# Mutations in a minibinder against a Burkholderia AlpA family protein

The surface covered by the binder ran from a helical region of the target, rich in lysine and arginine, onto neighbouring strands and the loop between them. The target was an AlpA family phage regulatory protein from Burkholderia, and the binder was an 87-residue design that laid two helices against it.

Target sequence: MEVRSMATETADFITEKQALAKLGISRATLRKLVKAQQFAPRYQLSPGRVAFKVSEVEAWAESRRECV

Starting binder sequence: QEEEIRELEEDLEDFKEYREELRGYDEQLKRYYRRVLRRAGRGDGSREALEEAKRSYRDNKDEYRDNRQDLERVERKLERLEAELDS

Here is the predicted structure of the unmutated complex.
């Protein structure tokens, strides 16, 4: 039996604010991408708690590099 | 000038839509928090669930405040640019 730490689970998921800081893009840009369903999927970790999975944000960023 | 105004109007609409999303999350968080509190009052609650609910509530309020600040910033810039067009 293994108990995962909160720090490990926190590193797996980030808020929108953290995603903006990670990517260096504006909130306006991110809102447009989310509205168009062209960003990483959103997860509801508990009622009203929404986040992005870091690996999927990074995969999205990699796909944008090829298009730039 | 007019292109910049158009872009800002789109941003404003997007921020208003996100505001409505955050209001919906706030309603979900309020209901969840009340349930967690009721369980705790009966001695049937999880301390981790209560702390998580409190943290999520604070995170949502922070997101709402940040979005409101962006919304207000865009509104002020639009007012300034529209006034310049009318002069």
């Amino acid at each position: 039996m293994e108990v995962r730490s909160m720090a490990t689970e926190t590193a797996d998921f980030i808020t929108e604010k953290q995603a903006l800081a990670k990517l260096g893009i504006s909130r306006a840009t991110l809102r447009k991408l989310v509205k168009a369903q062209q960003f990483a999927p959103r997860y509801q970790l508990s009622p009203g708690r929404v986040a992005f999975k870091v690996s999927e944000v990074e995969a999205w960023a990699e796909s944008r590099r090829e298009c730039v | 000038q007019e292109e910049e105004i158009r872009e800002l109007e789109e941003d404003l609409e997007d921020f208003k839509e996100y505001r409505e999303e955050l209001r919906g999350y706030d309603e979900q968080l309020k209901r969840y928090y009340r349930r967690v509190l009721r369980r705790a009052g009966r001695g049937d609650g999880s301390r981790e669930a209560l702390e998580e609910a409190k943290r999520s509530y604070r995170d949502n309020k922070d997101e709402y405040r940040d979005n409101r600040q962006d919304l207000e910033r865009v509104e002020r810039k639009l007012e300034r640019l529209e006034a310049e067009l009318d002069s």

The binder's first helix passed over target Arg27, Ala28, Arg31, Lys32 and Lys35 and reached the loop at Pro47 and Gly48. Its second helix faced target Arg49, Glu16, Lys17 and Arg27. Each variant was made from, and compared with, the best design up to that point, called the parent. All structures were predicted, and all outcomes were computed from their interfaces rather than measured.

## Glutamate 10 to valine

Mutating binder glutamate 10 to valine gave a variant that ranked far worse. Glu10, on the first helix, had only grazed target Lys32, and the variant could not be placed reliably on the target. Lost negative charge may have mattered, but so faint a contact hardly explained the effect.

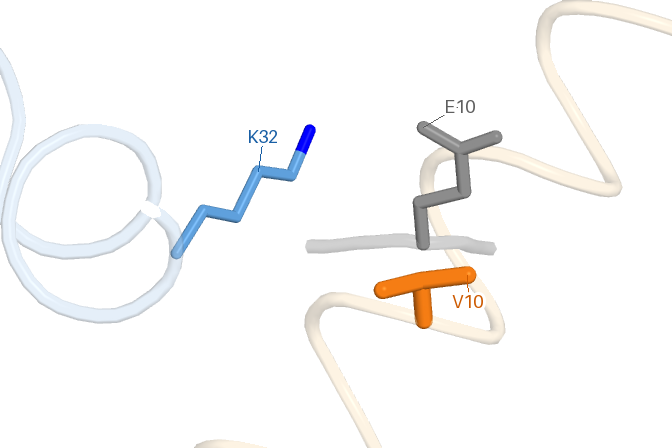
Glutamate 10 to valine beside target Lys32, with the old side chain in gray, the new in orange and the target in blue. Throughout, dashed lines are the polar contacts of just the one model drawn; only those that persist from model to model count as bonds in the text.

## Phenylalanine 15 to leucine and glutamate 63 to aspartate

Phenylalanine 15 to leucine, combined with glutamate 63 to aspartate, was predicted to bind more weakly. Phe15, on the first helix, had rested against target Arg27, Ala28 and Arg31. Glu63, on the second, had formed a salt bridge with Arg27 while lying near the similarly charged Glu16. Both side chains became smaller and no dependable pose emerged, but neither mutation could be singled out.

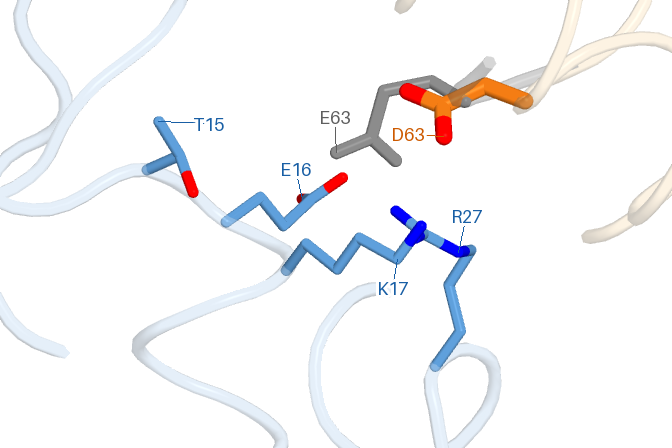
Glutamate 63 to aspartate, with target Thr15, Glu16, Lys17 and Arg27.

## Aspartate 11 to arginine

With aspartate 11 changed to arginine, the binder ranked far worse. This first-helix aspartate had touched target Ala28 and paired with Lys32. The variant's placement was uncertain, plausibly because a bulky positive side chain now faced the lysine.

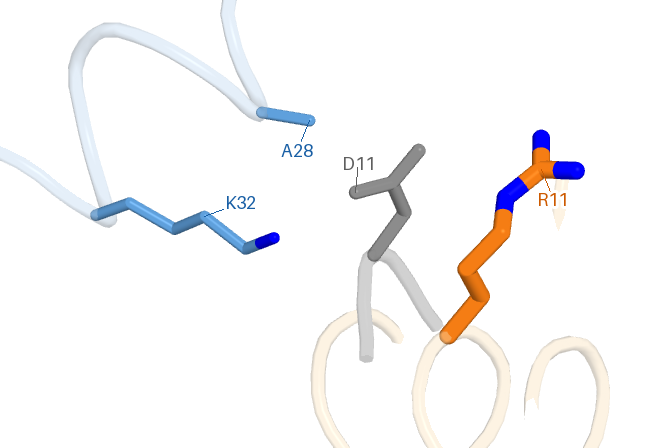
Aspartate 11 to arginine, with target Ala28 and Lys32.

## Tyrosine 32 to valine

Predicted binding was much weaker for tyrosine 32 to valine, further along the first helix. The binder's ring had lain against target Pro47, a common pairing for aromatic side chains. Valine was probably too short to replace it, though the variant gave no trustworthy pose in which to check.

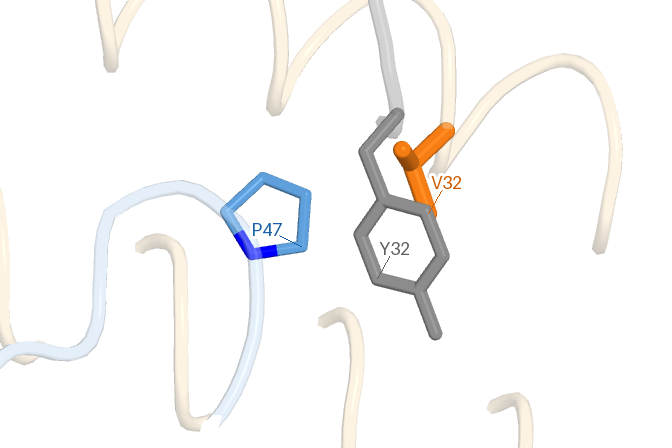
Tyrosine 32 to valine, with target Pro47.

## Tyrosine 18 to aspartate

The tyrosine 18 to aspartate variant ranked worse. From the first helix, Tyr18 had hydrogen-bonded to target Glu16 and packed against both Glu16 and Arg31. Aspartate offered neither ring nor hydroxyl donor, which may be why no clear binding mode was found.

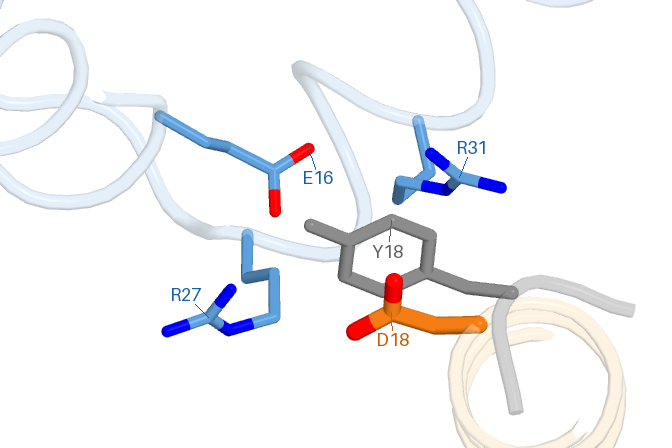
Tyrosine 18 to aspartate, with target Glu16, Arg27 and Arg31.

## Glutamate 17 to aspartate

Shortening glutamate 17 to aspartate produced a binder predicted to bind more tightly. This first-helix position kept its salt bridge with target Lys35, and binder Glu10 now settled against Lys32. A shorter, less flexible acid may have held the same ion pair at lower cost. The variant became the parent.

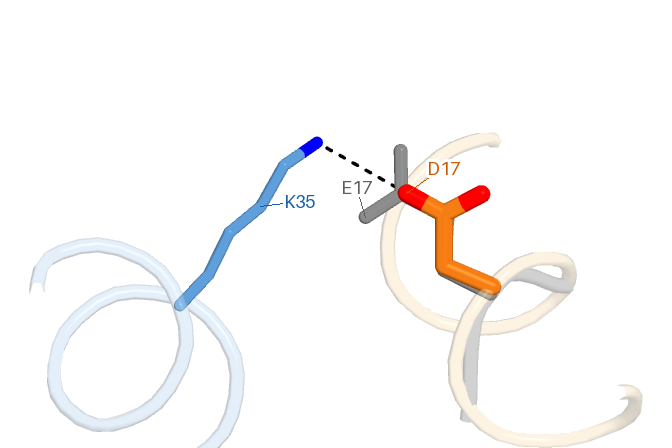
Glutamate 17 to aspartate, with target Lys35.

## Glutamate 21 to aspartate

Shortening glutamate 21 to aspartate produced a binder predicted to bind far more weakly. In the parent, Glu21 had reached from the first helix to a salt bridge with Arg42, in a target loop. The variant had no reliable pose. Since the charge was unchanged, this position probably needed glutamate's extra length.

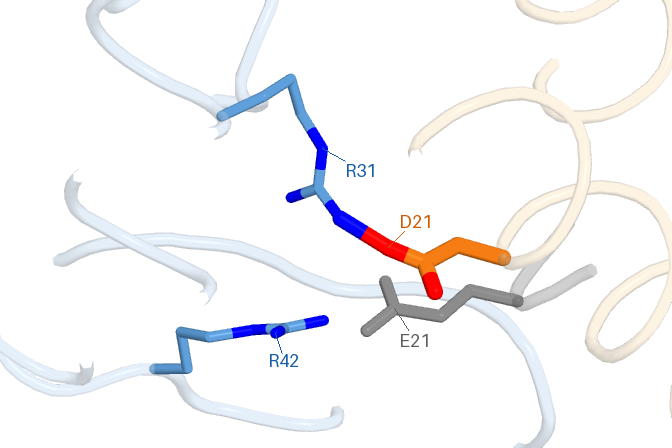
Glutamate 21 to aspartate, with target Arg31 and Arg42.

## Aspartates 66 and 70 to tryptophan

Changing both aspartate 66 and aspartate 70 to tryptophan ranked far worse. These second-helix acids had formed salt bridges with target Lys17 and Arg27, respectively. Large neutral rings could not supply that charge, and the complex was no longer modelled with confidence. The share of each mutation remained unknown.

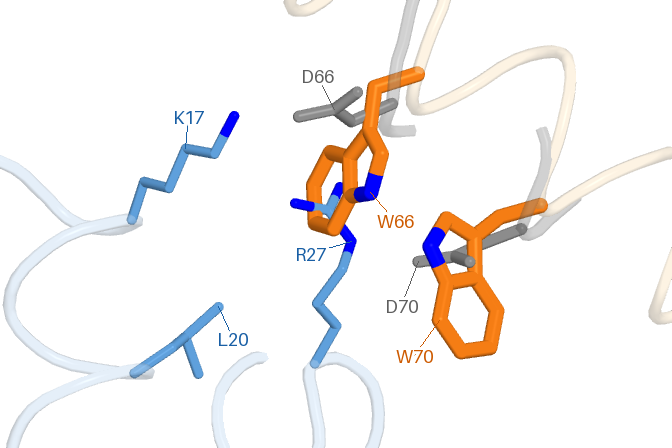
Aspartates 66 and 70 to tryptophan, laid onto the parent's pose, with target Lys17, Leu20 and Arg27.

## Tyrosine 18 to phenylalanine

For tyrosine 18 to phenylalanine, the ranking was far worse. The ring still packed against target Glu16 and Arg31, but the hydrogen bond to Glu16 was gone. Binder Phe15 also lost contact with Arg31, while Glu21 gained a salt bridge to it. Both replacements tried at position 18 lacked the hydroxyl, suggesting that its bond helped set the register of the first helix.

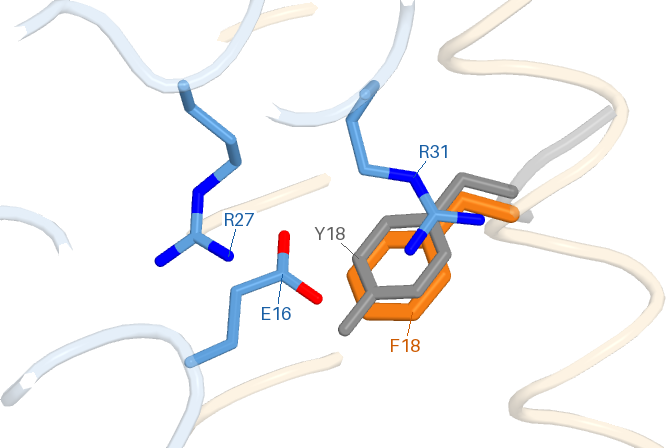
Tyrosine 18 to phenylalanine, with target Glu16, Arg27 and Arg31.

## Glutamate 63 to tryptophan

Glutamate 63 to tryptophan was predicted to bind more weakly. In this parent, the second-helix glutamate's only notable interaction was its like-charge proximity to target Glu16. Tryptophan removed that and lay against Gly48, Arg49 and Val50, while binder Asp59 gained a salt bridge with Arg49. These apparently favorable changes did not account for the result.

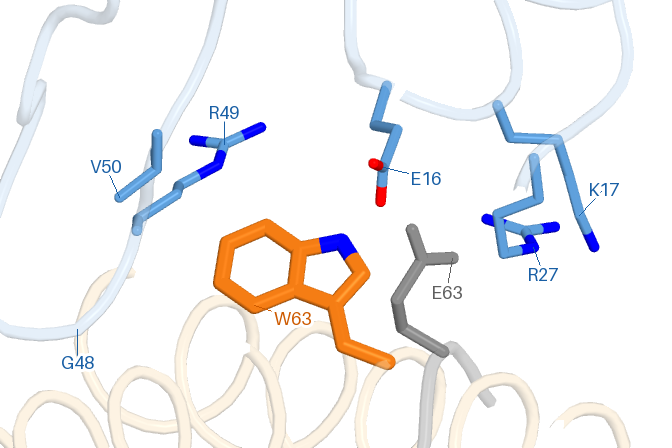
Glutamate 63 to tryptophan, with target Glu16, Lys17, Arg27, Gly48, Arg49 and Val50.

## Phenylalanine 15 to lysine

Replacing phenylalanine 15 with lysine ranked far worse. The ring had covered target Ala28 and the flanking Arg27 and Arg31, and without it the binder's position was uncertain. Lysine, like the earlier leucine, lacked a flat aromatic face for this patch, and its charge was probably also repelled by the arginines.

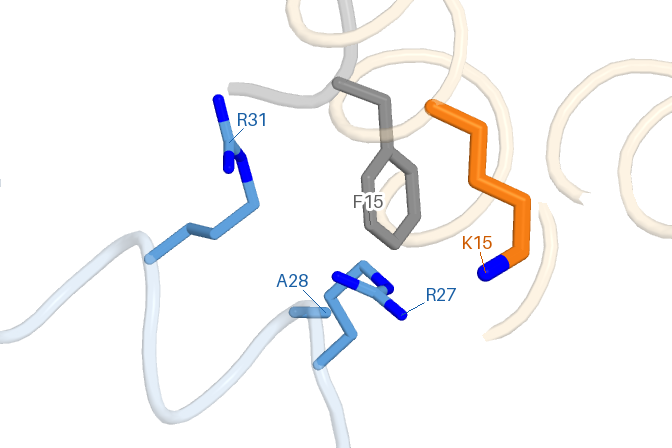
Phenylalanine 15 to lysine, with target Arg27, Ala28 and Arg31.

## Asparagine 67 to glutamate

The asparagine 67 to glutamate variant was expected to bind much more weakly. Asn67, on the second helix, had made no consistent contact with the target, yet the variant lacked a dependable pose. The contacts offered no explanation, although another acid beside binder Asp66 and Asp70 might have unsettled the helix.

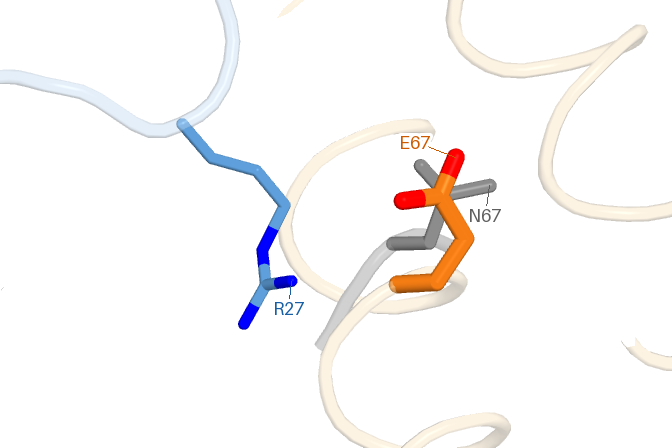
Asparagine 67 to glutamate, with target Arg27.

## Leucine 29 to isoleucine

When leucine 29 was changed to isoleucine, the design ranked better. Both side chains packed from the first helix against target Gly48, so the contacts did not reveal the cause. Glycine leaves its backbone exposed, and isoleucine's branching may have fitted it more closely. This variant, retaining Asp17, became the parent.

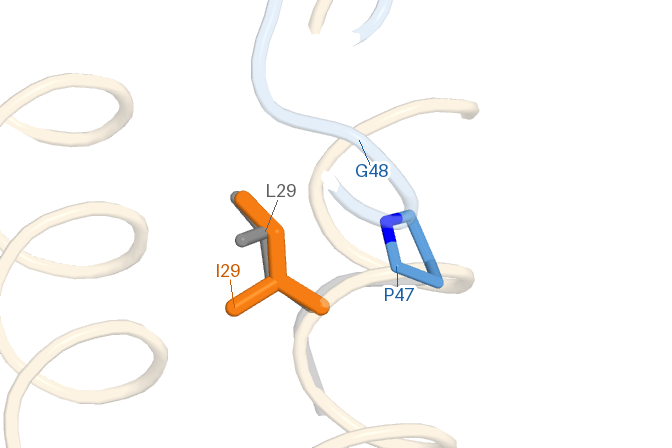
Leucine 29 to isoleucine, with target Pro47 and Gly48.

## Glutamate 10 to arginine and phenylalanine 15 to lysine

Together, glutamate 10 to arginine and phenylalanine 15 to lysine were predicted to bind far more weakly. Glu10 had brushed target Lys32, and Phe15 had sat on Arg27, Ala28 and Arg31. The mutations added positive charge opposite a positive helix, and no convincing pose resulted. Lys15 alone had already ranked far worse, so the contribution of Arg10 could not be judged.

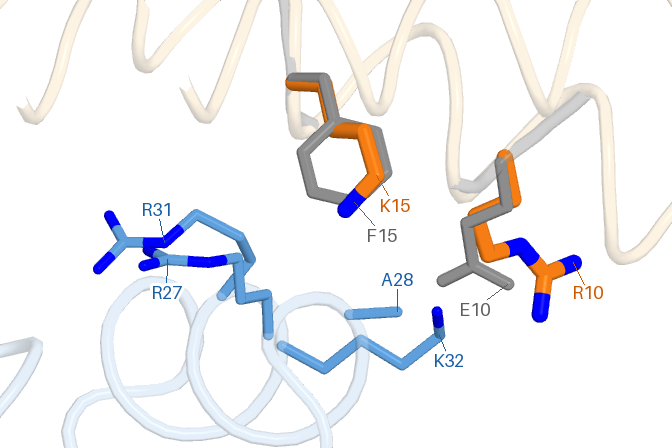
Glutamate 10 to arginine and phenylalanine 15 to lysine, laid onto the parent's pose, with target Arg27, Ala28, Arg31 and Lys32.

## Glutamine 28 to lysine

Glutamine 28 to lysine ranked far worse. On the first helix, Gln28 had packed against target Pro47 and Gly48 and hydrogen-bonded to the Gly48 backbone, whereas lysine merely skimmed Pro47. Elsewhere, binder Glu10 gained a salt bridge with Lys32, Asp11 met Ala28, and Arg65 no longer lay near the like-charged Lys17. Losing the amide's hold on the loop apparently outweighed these gains.

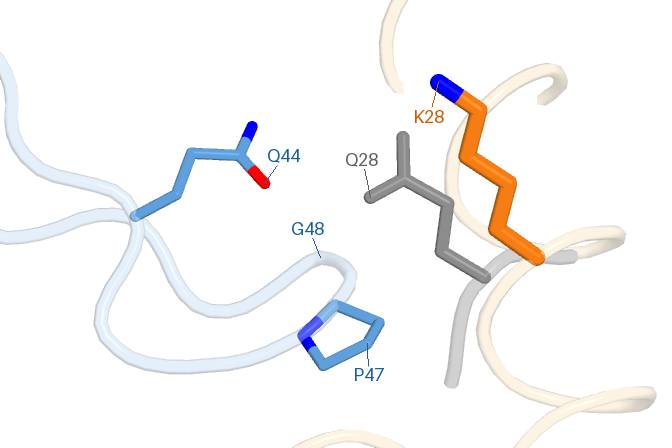
Glutamine 28 to lysine, with target Gln44, Pro47 and Gly48.

## Serine 56 to aspartate

Much weaker binding was predicted for serine 56 to aspartate. The second-helix serine had rested against target Arg49. Aspartate formed a salt bridge with that arginine and a hydrogen bond to Ser46, but binder Gln28 lost its packing against Gly48. The larger, charged side chain may have gained its bonds by disturbing the fit around the loop.

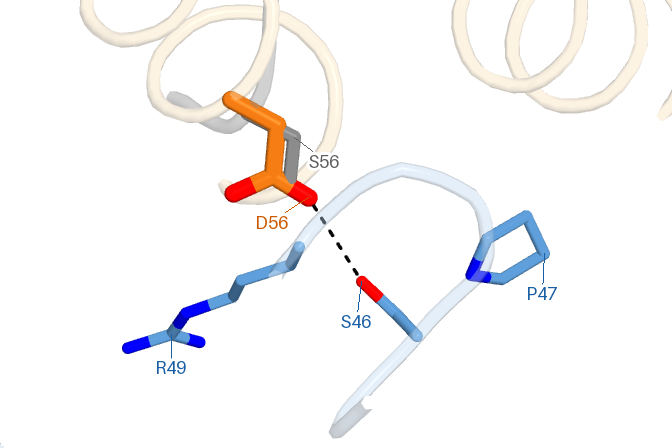
Serine 56 to aspartate, with target Ser46, Pro47 and Arg49.

## Serine 56 to alanine and aspartate 59 to glutamate

The combination of serine 56 to alanine and aspartate 59 to glutamate ranked better. Ala56 kept serine's packing against target Arg49. Asp59 had only just reached Thr15, whereas the longer Glu59 formed a salt bridge with Arg49. Binder Glu52 and Arg55, on the same helix, also gained packing against this arginine. A small residue beside it and an acid further away seemed to suit it, though neither mutation was tested alone. Both passed into the new parent.

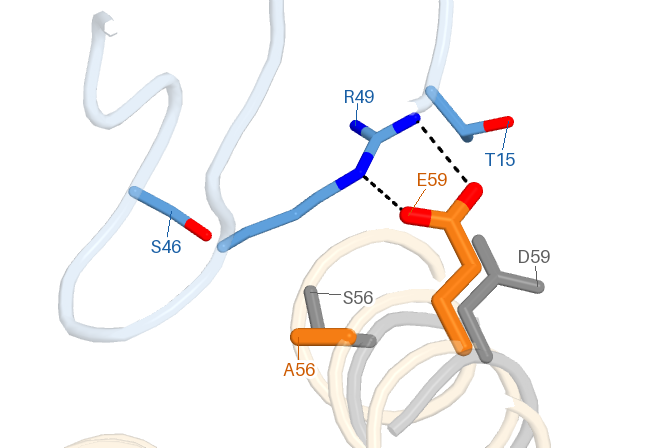
Serine 56 to alanine and aspartate 59 to glutamate, with target Thr15, Ser46 and Arg49.

## Aspartate 14 to glutamine

Exchanging aspartate 14 for glutamine left the binder predicted to bind more weakly. From the first helix, Asp14 had formed salt bridges with target Lys32 and Lys35. The neutral glutamine only packed against Arg31 and Lys35, probably a poor substitute for charge pairing.

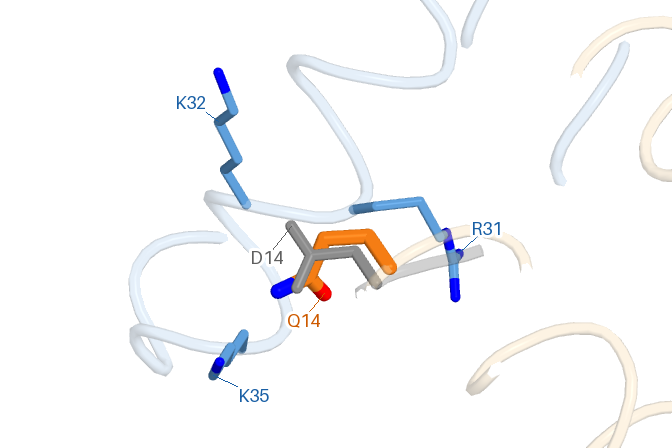
Aspartate 14 to glutamine, with target Arg31, Lys32 and Lys35.

## The final design and the target's preferences

The best design carried glutamate 17 to aspartate, leucine 29 to isoleucine, serine 56 to alanine and aspartate 59 to glutamate. It ranked far better than the starting binder, and its interface was predicted with confidence.

Final binder sequence: QEEEIRELEEDLEDFKDYREELRGYDEQIKRYYRRVLRRAGRGDGSREALEEAKRAYRENKDEYRDNRQDLERVERKLERLEAELDS

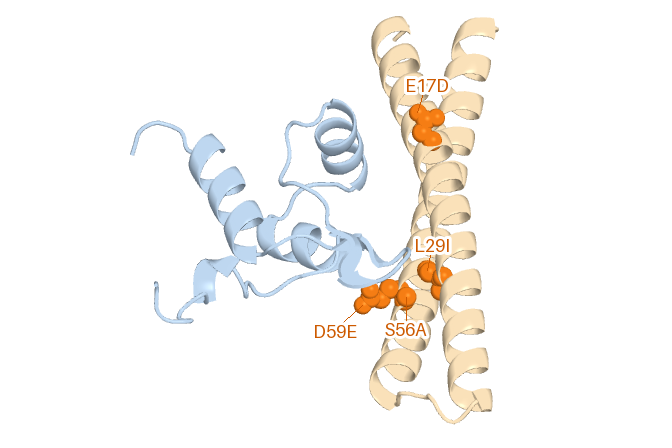
The final complex, with the target in pale blue, the binder in pale orange and the side chains that differ from the start as orange spheres.

The predictions favored acids of suitable length opposite the target's basic residues. Binder Asp11, Asp14 and Asp17 served Lys32 and Lys35, the longer Glu21 reached Arg42, and Asp66 and Asp70, tested only together, met Lys17 and Arg27. Among these charges, the models preferred aromatic Phe15 over target Ala28 and its flanking arginines, and Tyr18 with its hydroxyl bonded to Glu16.

At the target's Pro47 and Gly48, they favored the amide of binder Gln28, the branched Ile29 and the ring of Tyr32. Around Arg49, they favored a small Ala56 combined with Glu59.

The predictions argued against positive charge facing the basic helix, removal of the tested rings or the Tyr18 hydroxyl, and tryptophan in place of the second helix's acids. Added acid was not favored everywhere either: Glu67 ranked far worse, as did Asp56 despite its new salt bridge.